The starting design was a 120-residue nanobody (VHH) modelled against arsenate reductase from Rhodobacterales. All structures and mutation effects described here were computed, not measured.

Target sequence: MKIYGLKNCDTCRKALKSMEGSLMVDIRTDGMPEGLLEQAYAQFGSKLLNTRSTTWRGLSEEERGGEPLALLRAHPALMKRPLIERDGELFLGWDQNTRAALGVS

Starting nanobody: DVQLVESGGGLVQPGGSLRLSCAASGDVVDFDAMGWYRQAPGKQRELVATIFDEGRIKYADSVKGRFTISRDNAKNTVYLQMNSLRPEDTAVYYCNAAIDRDNDTIIEYWGQGTLVTVSS

Predicted structure:
């Protein structure tokens, strides 16, 4: 099981601590496996894009109107986190529904 | 915990230059953004320049072409080279650093400020 996120992300650290045997992948330094971002975008759509992030605030109006998947490829920190992969299934965030689906309270 | 310490402010004549430095100390080394804000007496604090973790830079229109922000990641330090200074650049300059803690939460750190006075 892998947790894709950022080391400074509080929710990512909570997920890592709650799921024994999981591995955290820092998307800024380690990147994501080829095809995983596309799979996540296909499943979550625009929900994957974090428009409240500091990275989003730094984009121009023209860039913000661009293709979301292209933006996510260019700026990994725009991806909402954590993105959790378990046995080929993807989960986004760490809300109560996600915790229940992963068997965590 | 994180501390930001500014230095390099002072008195300078119009047309002159100053270089501001802001050193970050503590356990946080991967800020999502670092930058500079300024506040003149009786005015709101305004953005001057920001450098993001992926290297993108944003400047206020009023300083474009005159100010240059740069970062030394090994020292967790951000610099502001201020050239062609004008009296309207007179302000307290604050270092800022930001971390996206969660999808909905940004944590910001601020320095104590360093005064820049541009006067004849």
């Amino acid at each position: 099981m892998k947790i894709y996120g950022l080391k400074n992300c509080d929710t990512c650290r909570k997920a890592l601590k709650s799921m024994e045997g999981s591995l955290m992948v820092d998307i800024r330094t380690d990147g994501m496996p080829e095809g995983l971002l596309e799979q996540a975008y296909a499943q979550f759509g625009s929900k994957l894009l974090n428009t409240r992030s500091t990275t989003w605030r730094g984009l121009s109006e023209e860039e913000r109107g661009g293709e979301p998947l292209a933006l996510l490829r260019a700026h990994p920190a725009l991806m909402k986190r954590p993105l959790i992969e378990r046995d080929g299934e993807l989960f986004l965030g760490w809300d109560q529904n996600t915790r229940a689906a992963l068997g965590v309270s | 915990d994180v501390q930001l310490v500014e230095s390099g402010g002072g008195l300078v004549q119009p047309g002159g230059s100053l270089r501001l430095s802001c050193a970050a100390s503590g356990d946080v080394v991967d800020f999502d953004a670092m930058g500079w804000y300024r506040q003149a007496p009786g005015k709101q604090r305004e953005l001057v320049a920001t450098i993001f973790d992926e290297g993108r830079i944003k400047y206020a229109d009023s300083v474009k072409g005159r100010f240059t922000i740069s970062r030394d990641n090994a020292k967790n330090t951000v610099y502001l080279q201020m050239n062609s200074l004008r009296p309207e650049d007179t302000a307290v300059y604050y270092c800022n650093a930001a971390i996206d803690r969660d999808n909905d939460t940004i944590i910001e750190y601020w320095g104590q400020g360093t005064l820049v006075t541009v006067s004849s």

Numbering runs sequentially along each chain, with no antibody scheme. The nanobody sat on an arginine-rich patch of loops and helices, which it met with acidic side chains. In CDR3, Asp100, Asp104 and Glu108 formed salt bridges with target Arg81, Arg52 and Arg57, respectively, while Arg101 and Asp102 reached target Asp10 and Thr11. Asp32 in CDR1 and Asp53 in CDR2 both paired with target Arg28. Binder Phe52 and Ile106 added nonpolar packing around target Thr54. Each new design was made from, and compared with, the best one so far, called the parent.

## Design 1: D53E

The thing to know about D53E is that it left the predicted interaction about where it was. The longer acid still lay against target Arg28 and formed a salt bridge with it, so the extra methylene apparently offered little. The starting design remained the parent.

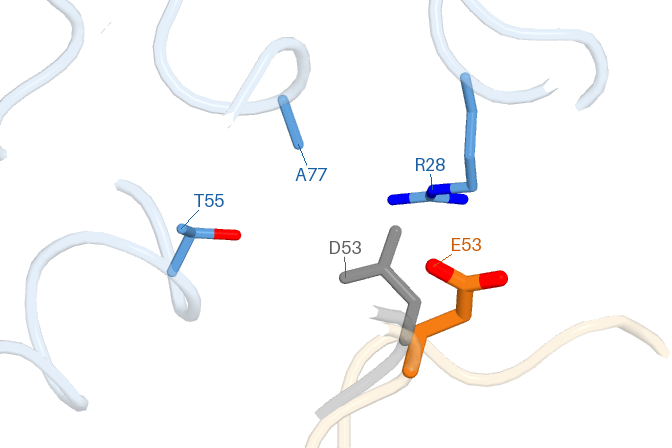
D53E is shown with the old side chain in gray, the new one in orange, and target Arg28, Thr55 and Ala77 in blue. Throughout, dashed lines are the polar contacts of just the one model drawn; a bond that most other predictions lack is treated as absent in the text.

## Design 2: E108D

E108D likely favored complex formation, according to the model. The shorter CDR3 acid kept its salt bridge with target Arg57, and the differences appeared elsewhere. In CDR1, Asp30 and Asp32 gained hydrogen bonds to target Lys7 and Asn8, and Ala33 met target Thr54, although binder Asp53 lost its bridge to Arg28. The shorter link to Arg57 may have let the nanobody settle differently. This design became the parent.

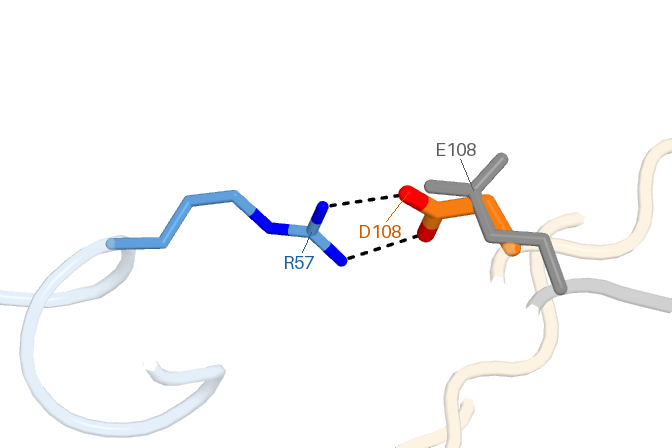
E108D is shown beside target Arg57.

## Design 3: F52S/A98Y/T105Q

With F52S/A98Y/T105Q, the nanobody was predicted to be a far looser binder than the parent, and it could not be placed reliably. Binder Phe52 had rested on target Thr54 and Thr55, whereas Ala98 and Thr105 in CDR3 had only grazed the surface. Lost packing or crowding by the tyrosine could be responsible, but the effects could not be separated. None was kept.

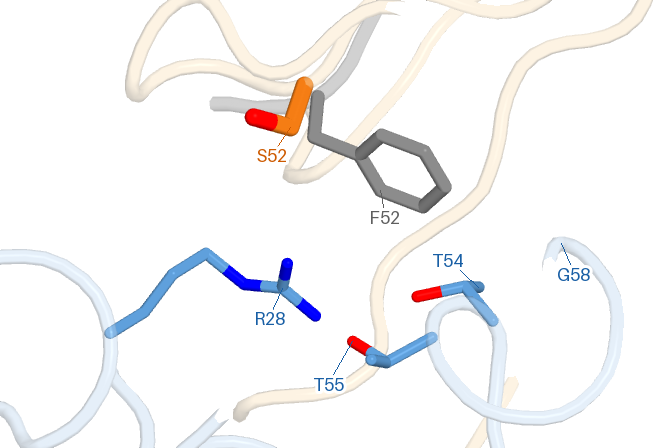
F52S is laid onto the parent's pose near target Arg28, Thr54, Thr55 and Gly58.

## Design 4: D104E

The predicted binding outcome for D104E, compared with the parent, was a wash. Like the aspartate, Glu104 in CDR3 leaned on target Arg52 and paired with Lys80. Its backbone gained a hydrogen bond to target Asn50, while that of binder Arg101 lost one to Arg81. Either acid seemed to suit this basic spot, and Asp104 stayed.

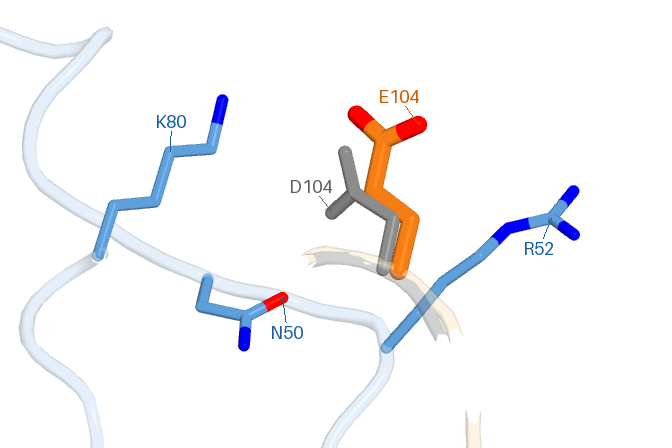
D104E is shown with target Asn50, Arg52 and Lys80.

## Design 5: D32N

D32N was tried, and binding held steady, per the model. The neutral amide gave up salt bridges with target Lys7 and Arg28 and a hydrogen bond to Asn8, resting on Thr54 instead. Meanwhile, binder Asp53 and Arg56 gained bridges to target Arg28 and Glu63, so CDR2 may have made up for what CDR1 lost. The parent was retained.

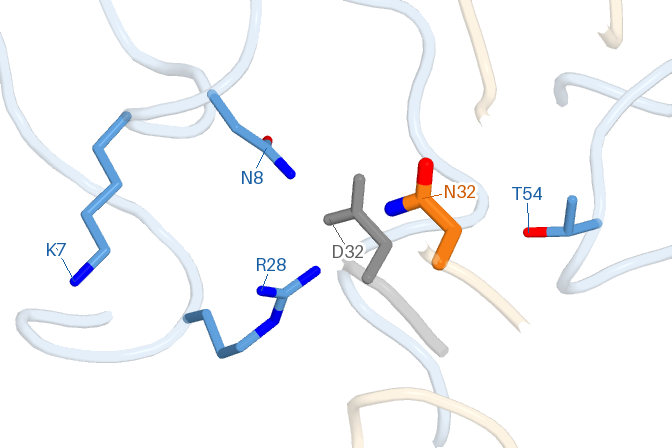
D32N is shown among target Lys7, Asn8, Arg28 and Thr54.

## Design 6: F52H

The takeaway for F52H was that predicted binding hardly moved. Phenylalanine had covered target Thr54 and Thr55, whereas histidine touched Thr54 and hydrogen-bonded to it. The polar ring apparently made an even trade, though contacts also shifted elsewhere in CDR1 and CDR2. Phe52 was kept.

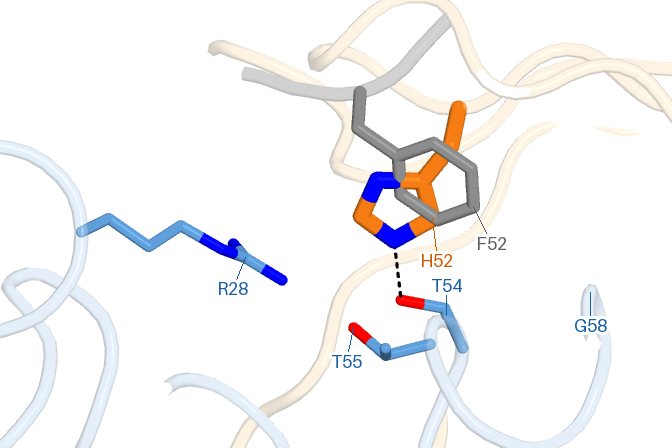
F52H is shown with target Arg28, Thr54, Thr55 and Gly58.

## Design 7: N103D

The thing to know about N103D is that it weakened the predicted interaction. Asn103 in CDR3 had lain against target Lys80 and hydrogen-bonded to the backbone of Arg81, but aspartate found no lasting contact. An amide can donate a hydrogen bond to a backbone carbonyl and a carboxylate cannot, which may explain why an acid fared poorly even beside basic residues. The mutation was dropped.

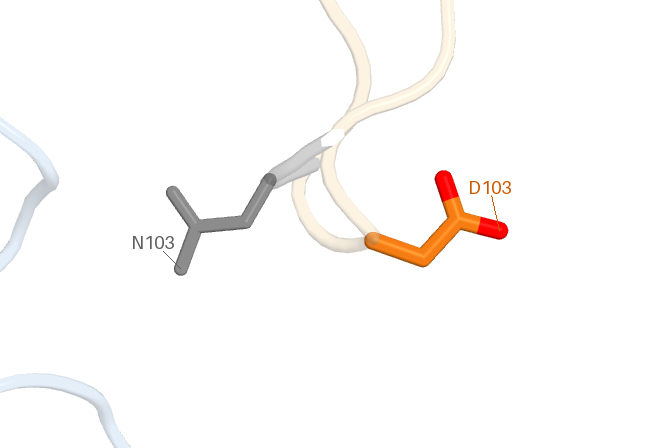
N103D is shown with the parent laid onto the new pose and no target residue close enough to draw.

## Design 8: F52I

F52I likely left complex formation unaffected, as modelled. Isoleucine kept the contact with target Thr55 but not Thr54, which binder Asp32 now touched. Together with the histidine result, this suggested that position 52 did not strictly need a phenyl ring. The parent was unchanged.

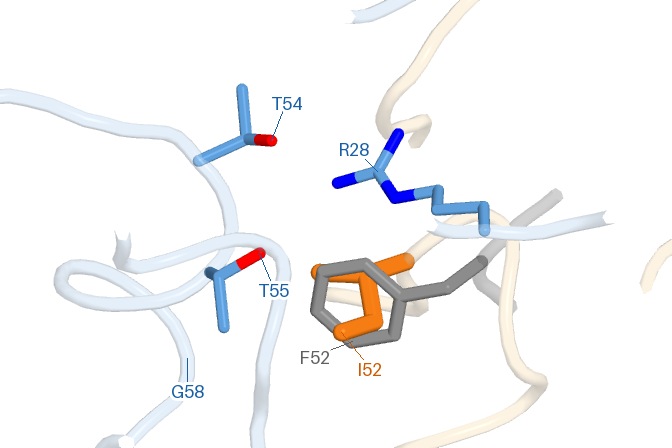
F52I is shown near target Arg28, Thr54, Thr55 and Gly58.

## Design 9: D102N

When D102N was evaluated, the nanobody was predicted to bind about as tightly as the parent. Asparagine removed a negative charge close to target Asp10 and still bonded to the backbone of Asp10 and Thr11. However, the hydrogen bonds to the Thr11 side chain and to Arg81 disappeared. Relief from repulsion may have been offset by these losses, and Asp102 stayed.

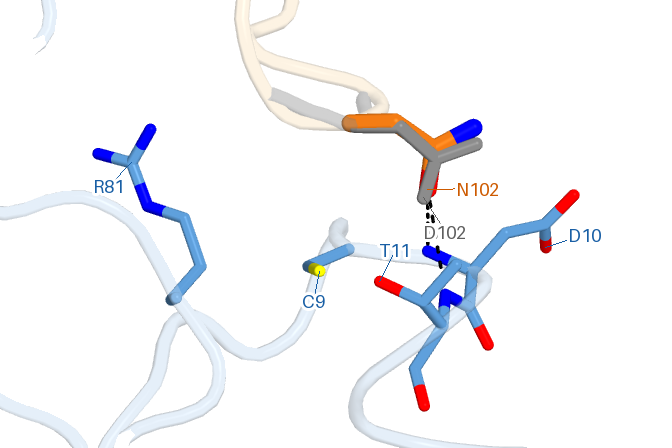
D102N is shown with target Cys9, Asp10, Thr11 and Arg81.

## Design 10: D53E/R101W/N103P

For D53E/R101W/N103P, the computed binding outcome was a gain over the parent. Glu53 kept the aspartate's contacts with target Lys7 and Arg28. Binder Arg101 had paired with target Asp10 but also sat near the positive Arg13. Tryptophan instead lay against Asp10, with a hydrogen bond between their backbones. Pro103 exchanged the asparagine's contacts for packing against target Arg81 and a backbone hydrogen bond to Asn50.

Less charge repulsion and a stiffer CDR3 are plausible reasons, especially as D53E had been neutral in an earlier parent, but no single mutation could be credited. All three were carried forward.

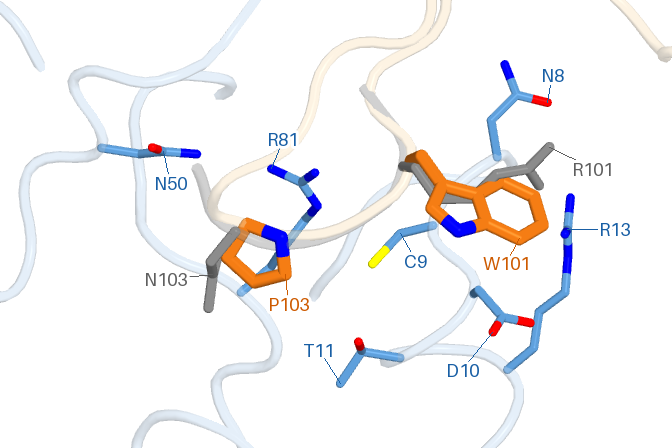
R101W and N103P are shown with target residues including Asp10, Arg13, Asn50 and Arg81.

## Design 11: W101Y

W101Y was tried, and modelled binding stayed level. Tyrosine reproduced both the packing against target Asp10 and the backbone hydrogen bond to it. The smaller aromatic ring seemed sufficient for this contact, but Trp101 remained in the parent.

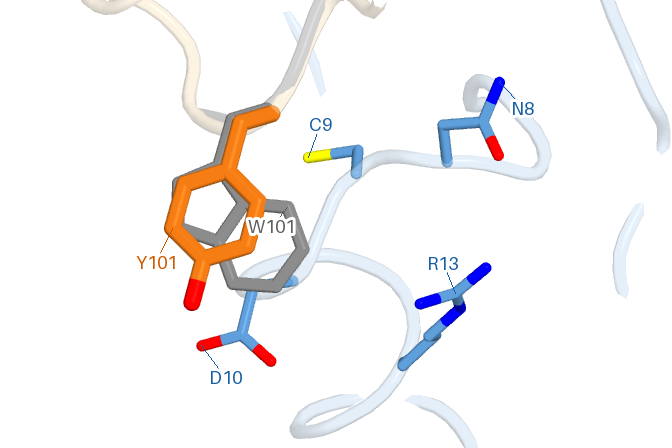
W101Y is shown beside target Asn8, Cys9, Asp10 and Arg13.

## Design 12: P103F

The takeaway for P103F was that predicted binding deteriorated. Phenylalanine reached target Lys80 as well as Arg81, but the backbone hydrogen bond to Asn50 was gone. Proline restricts the backbone, and the resulting loop shape may have been worth more than the added packing. Pro103 was retained.

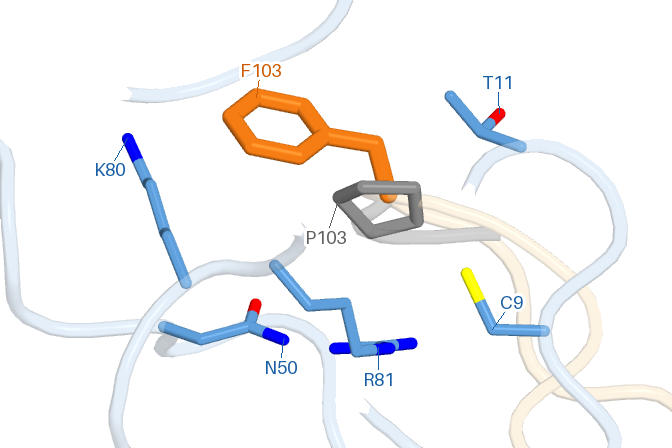
P103F is shown with target residues including Asn50, Lys80 and Arg81.

## Design 13: R56I

The thing to know about R56I is that it greatly strengthened the predicted interaction. Both arginine and isoleucine at this CDR2 position rested against target His75, so the contacts did not explain the gain. Possibly a compact hydrophobic side chain cost less to desolvate and hold still, or shedding a positive charge helped against this basic surface. This design became the parent.

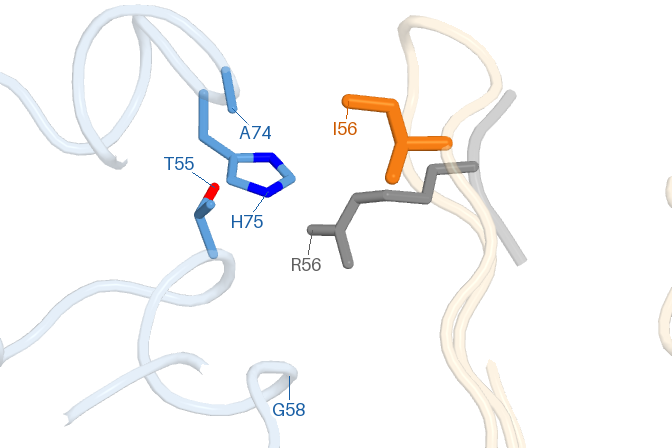
R56I is shown near target Thr55, Gly58, Ala74 and His75.

## Design 14: P103V

P103V likely disfavored complex formation, by the model's estimate. Valine preserved the backbone hydrogen bond to target Asn50 but lost the packing against Arg81, and neighboring binder Asp102 lost its bond to the Thr11 backbone. The Asn50 bond alone thus seemed insufficient, again pointing to a role for proline in shaping the loop. Valine was not adopted.

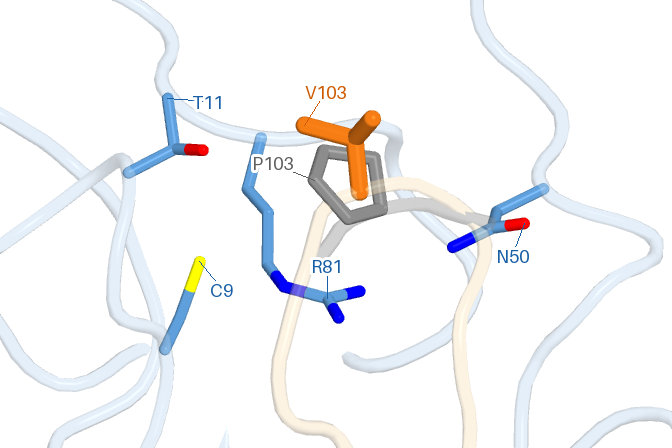
P103V is shown with target Cys9, Thr11, Asn50 and Arg81.

## Design 15: D30T/N96I/D100Y

D30T/N96I/D100Y gave a nanobody expected to bind far more loosely than the parent, with no dependable position on the target. Binder Asp30 had paired with target Lys7, while Asn96 had only brushed Arg57. Asp100 had nestled against target Leu6, Ser53 and Thr54, hydrogen-bonding to Thr54 and forming a salt bridge with Arg28. A bulky tyrosine there is a natural suspect, although it was not tested alone. The parent stood.

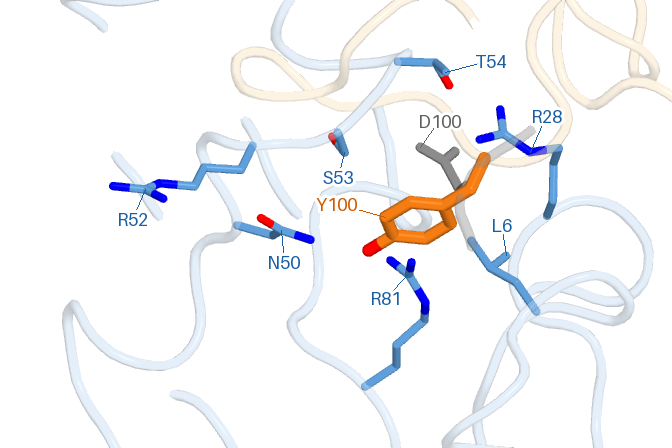
D100Y is laid onto the parent's pose among target residues including Leu6, Arg28, Ser53 and Thr54.

## Design 16: D102F

The predicted binding outcome for D102F was a large loss, and the model found no convincing way to seat the nanobody. Asp102 had hydrogen-bonded to both the backbone and the side chain of target Thr11. A phenyl ring cannot do this and needs more room. Since asparagine had been tolerated earlier, small size and polarity probably mattered more than charge. Asp102 was kept.

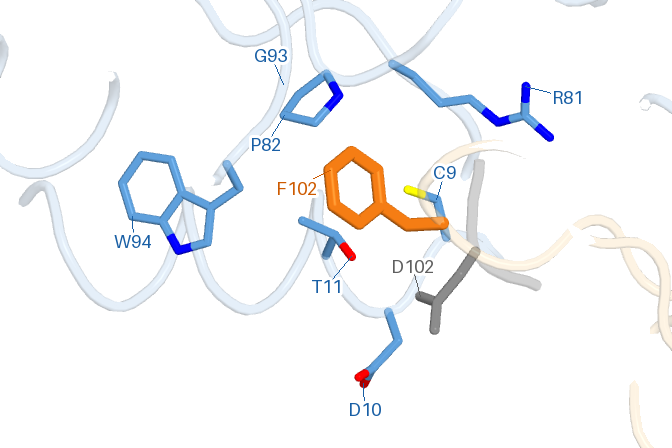
D102F is shown with target residues including Asp10, Thr11, Arg81 and Trp94.

## Design 17: E54W

E54W was tried, and binding dropped steeply, per the model. Tryptophan at this CDR2 position still touched target Arg28 but could not replace the glutamate's salt bridge. Binder Glu53 picked up a bridge to Arg28, while Tyr37 and Asp100 lost contacts with target Arg57 and Leu6. Lost charge and added bulk may have disturbed the wider fit. The mutation was discarded.

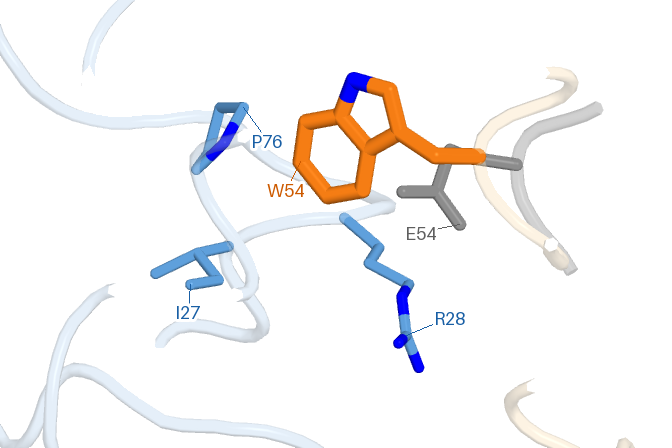
E54W is shown beside target Ile27, Arg28 and Pro76.

## Design 18: D32V/F52M/P103V

The takeaway for D32V/F52M/P103V was that predicted binding deteriorated sharply. Val32 still touched target Arg28 but lost the salt bridge to it and the hydrogen bond to Asn8. Met52 preserved the packing on target Thr54 and Thr55, and Val103 contacted Thr11, Asn50 and Arg81. P103V had already been unfavorable alone, and losing polarity at position 32 may have added to the cost, though the shares were unresolved. The parent was retained.

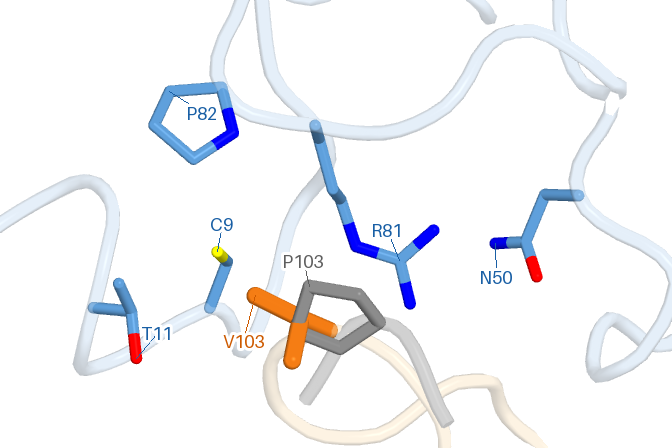
P103V is shown among target Cys9, Thr11, Asn50, Arg81 and Pro82.

## The final design and the target's preferences

The best overall was design 13, carrying D53E/R56I/R101W/N103P/E108D. It was predicted to bind far better than the start, and its interface was modelled with confidence.

Final nanobody: DVQLVESGGGLVQPGGSLRLSCAASGDVVDFDAMGWYRQAPGKQRELVATIFEEGIIKYADSVKGRFTISRDNAKNTVYLQMNSLRPEDTAVYYCNAAIDWDPDTIIDYWGQGTLVTVSS

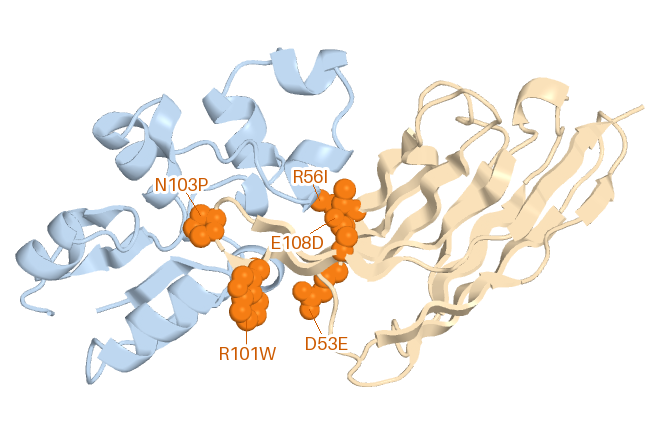
The final complex is shown with the target in pale blue, the binder in pale orange and the side chains that differ from the start as orange spheres.

The predictions favored an acidic binder for this basic site. Binder Asp32, Glu54 and Asp100 gathered around target Arg28, Asp30 and Glu53 paired with Lys7, and position 108 met Arg57, where aspartate was preferred to glutamate. Uncharged packing complemented these salt bridges. Isoleucine at binder position 56, against target His75, gave the clearest gain, while position 52 accepted phenylalanine, histidine or isoleucine beside Thr54 and Thr55.

In CDR3, the favored arrangement followed Asp100 with an aromatic residue at 101 against target Asp10, a small polar residue at 102 bonding to Thr11, and proline at 103 beside Asn50 and Arg81. The predictions argued against bulky aromatics at binder positions 54 and 102, and against aspartate, phenylalanine or valine at 103. Serine at 52, tyrosine at 100 and valine at 32 also warranted caution, although each was seen only alongside other mutations.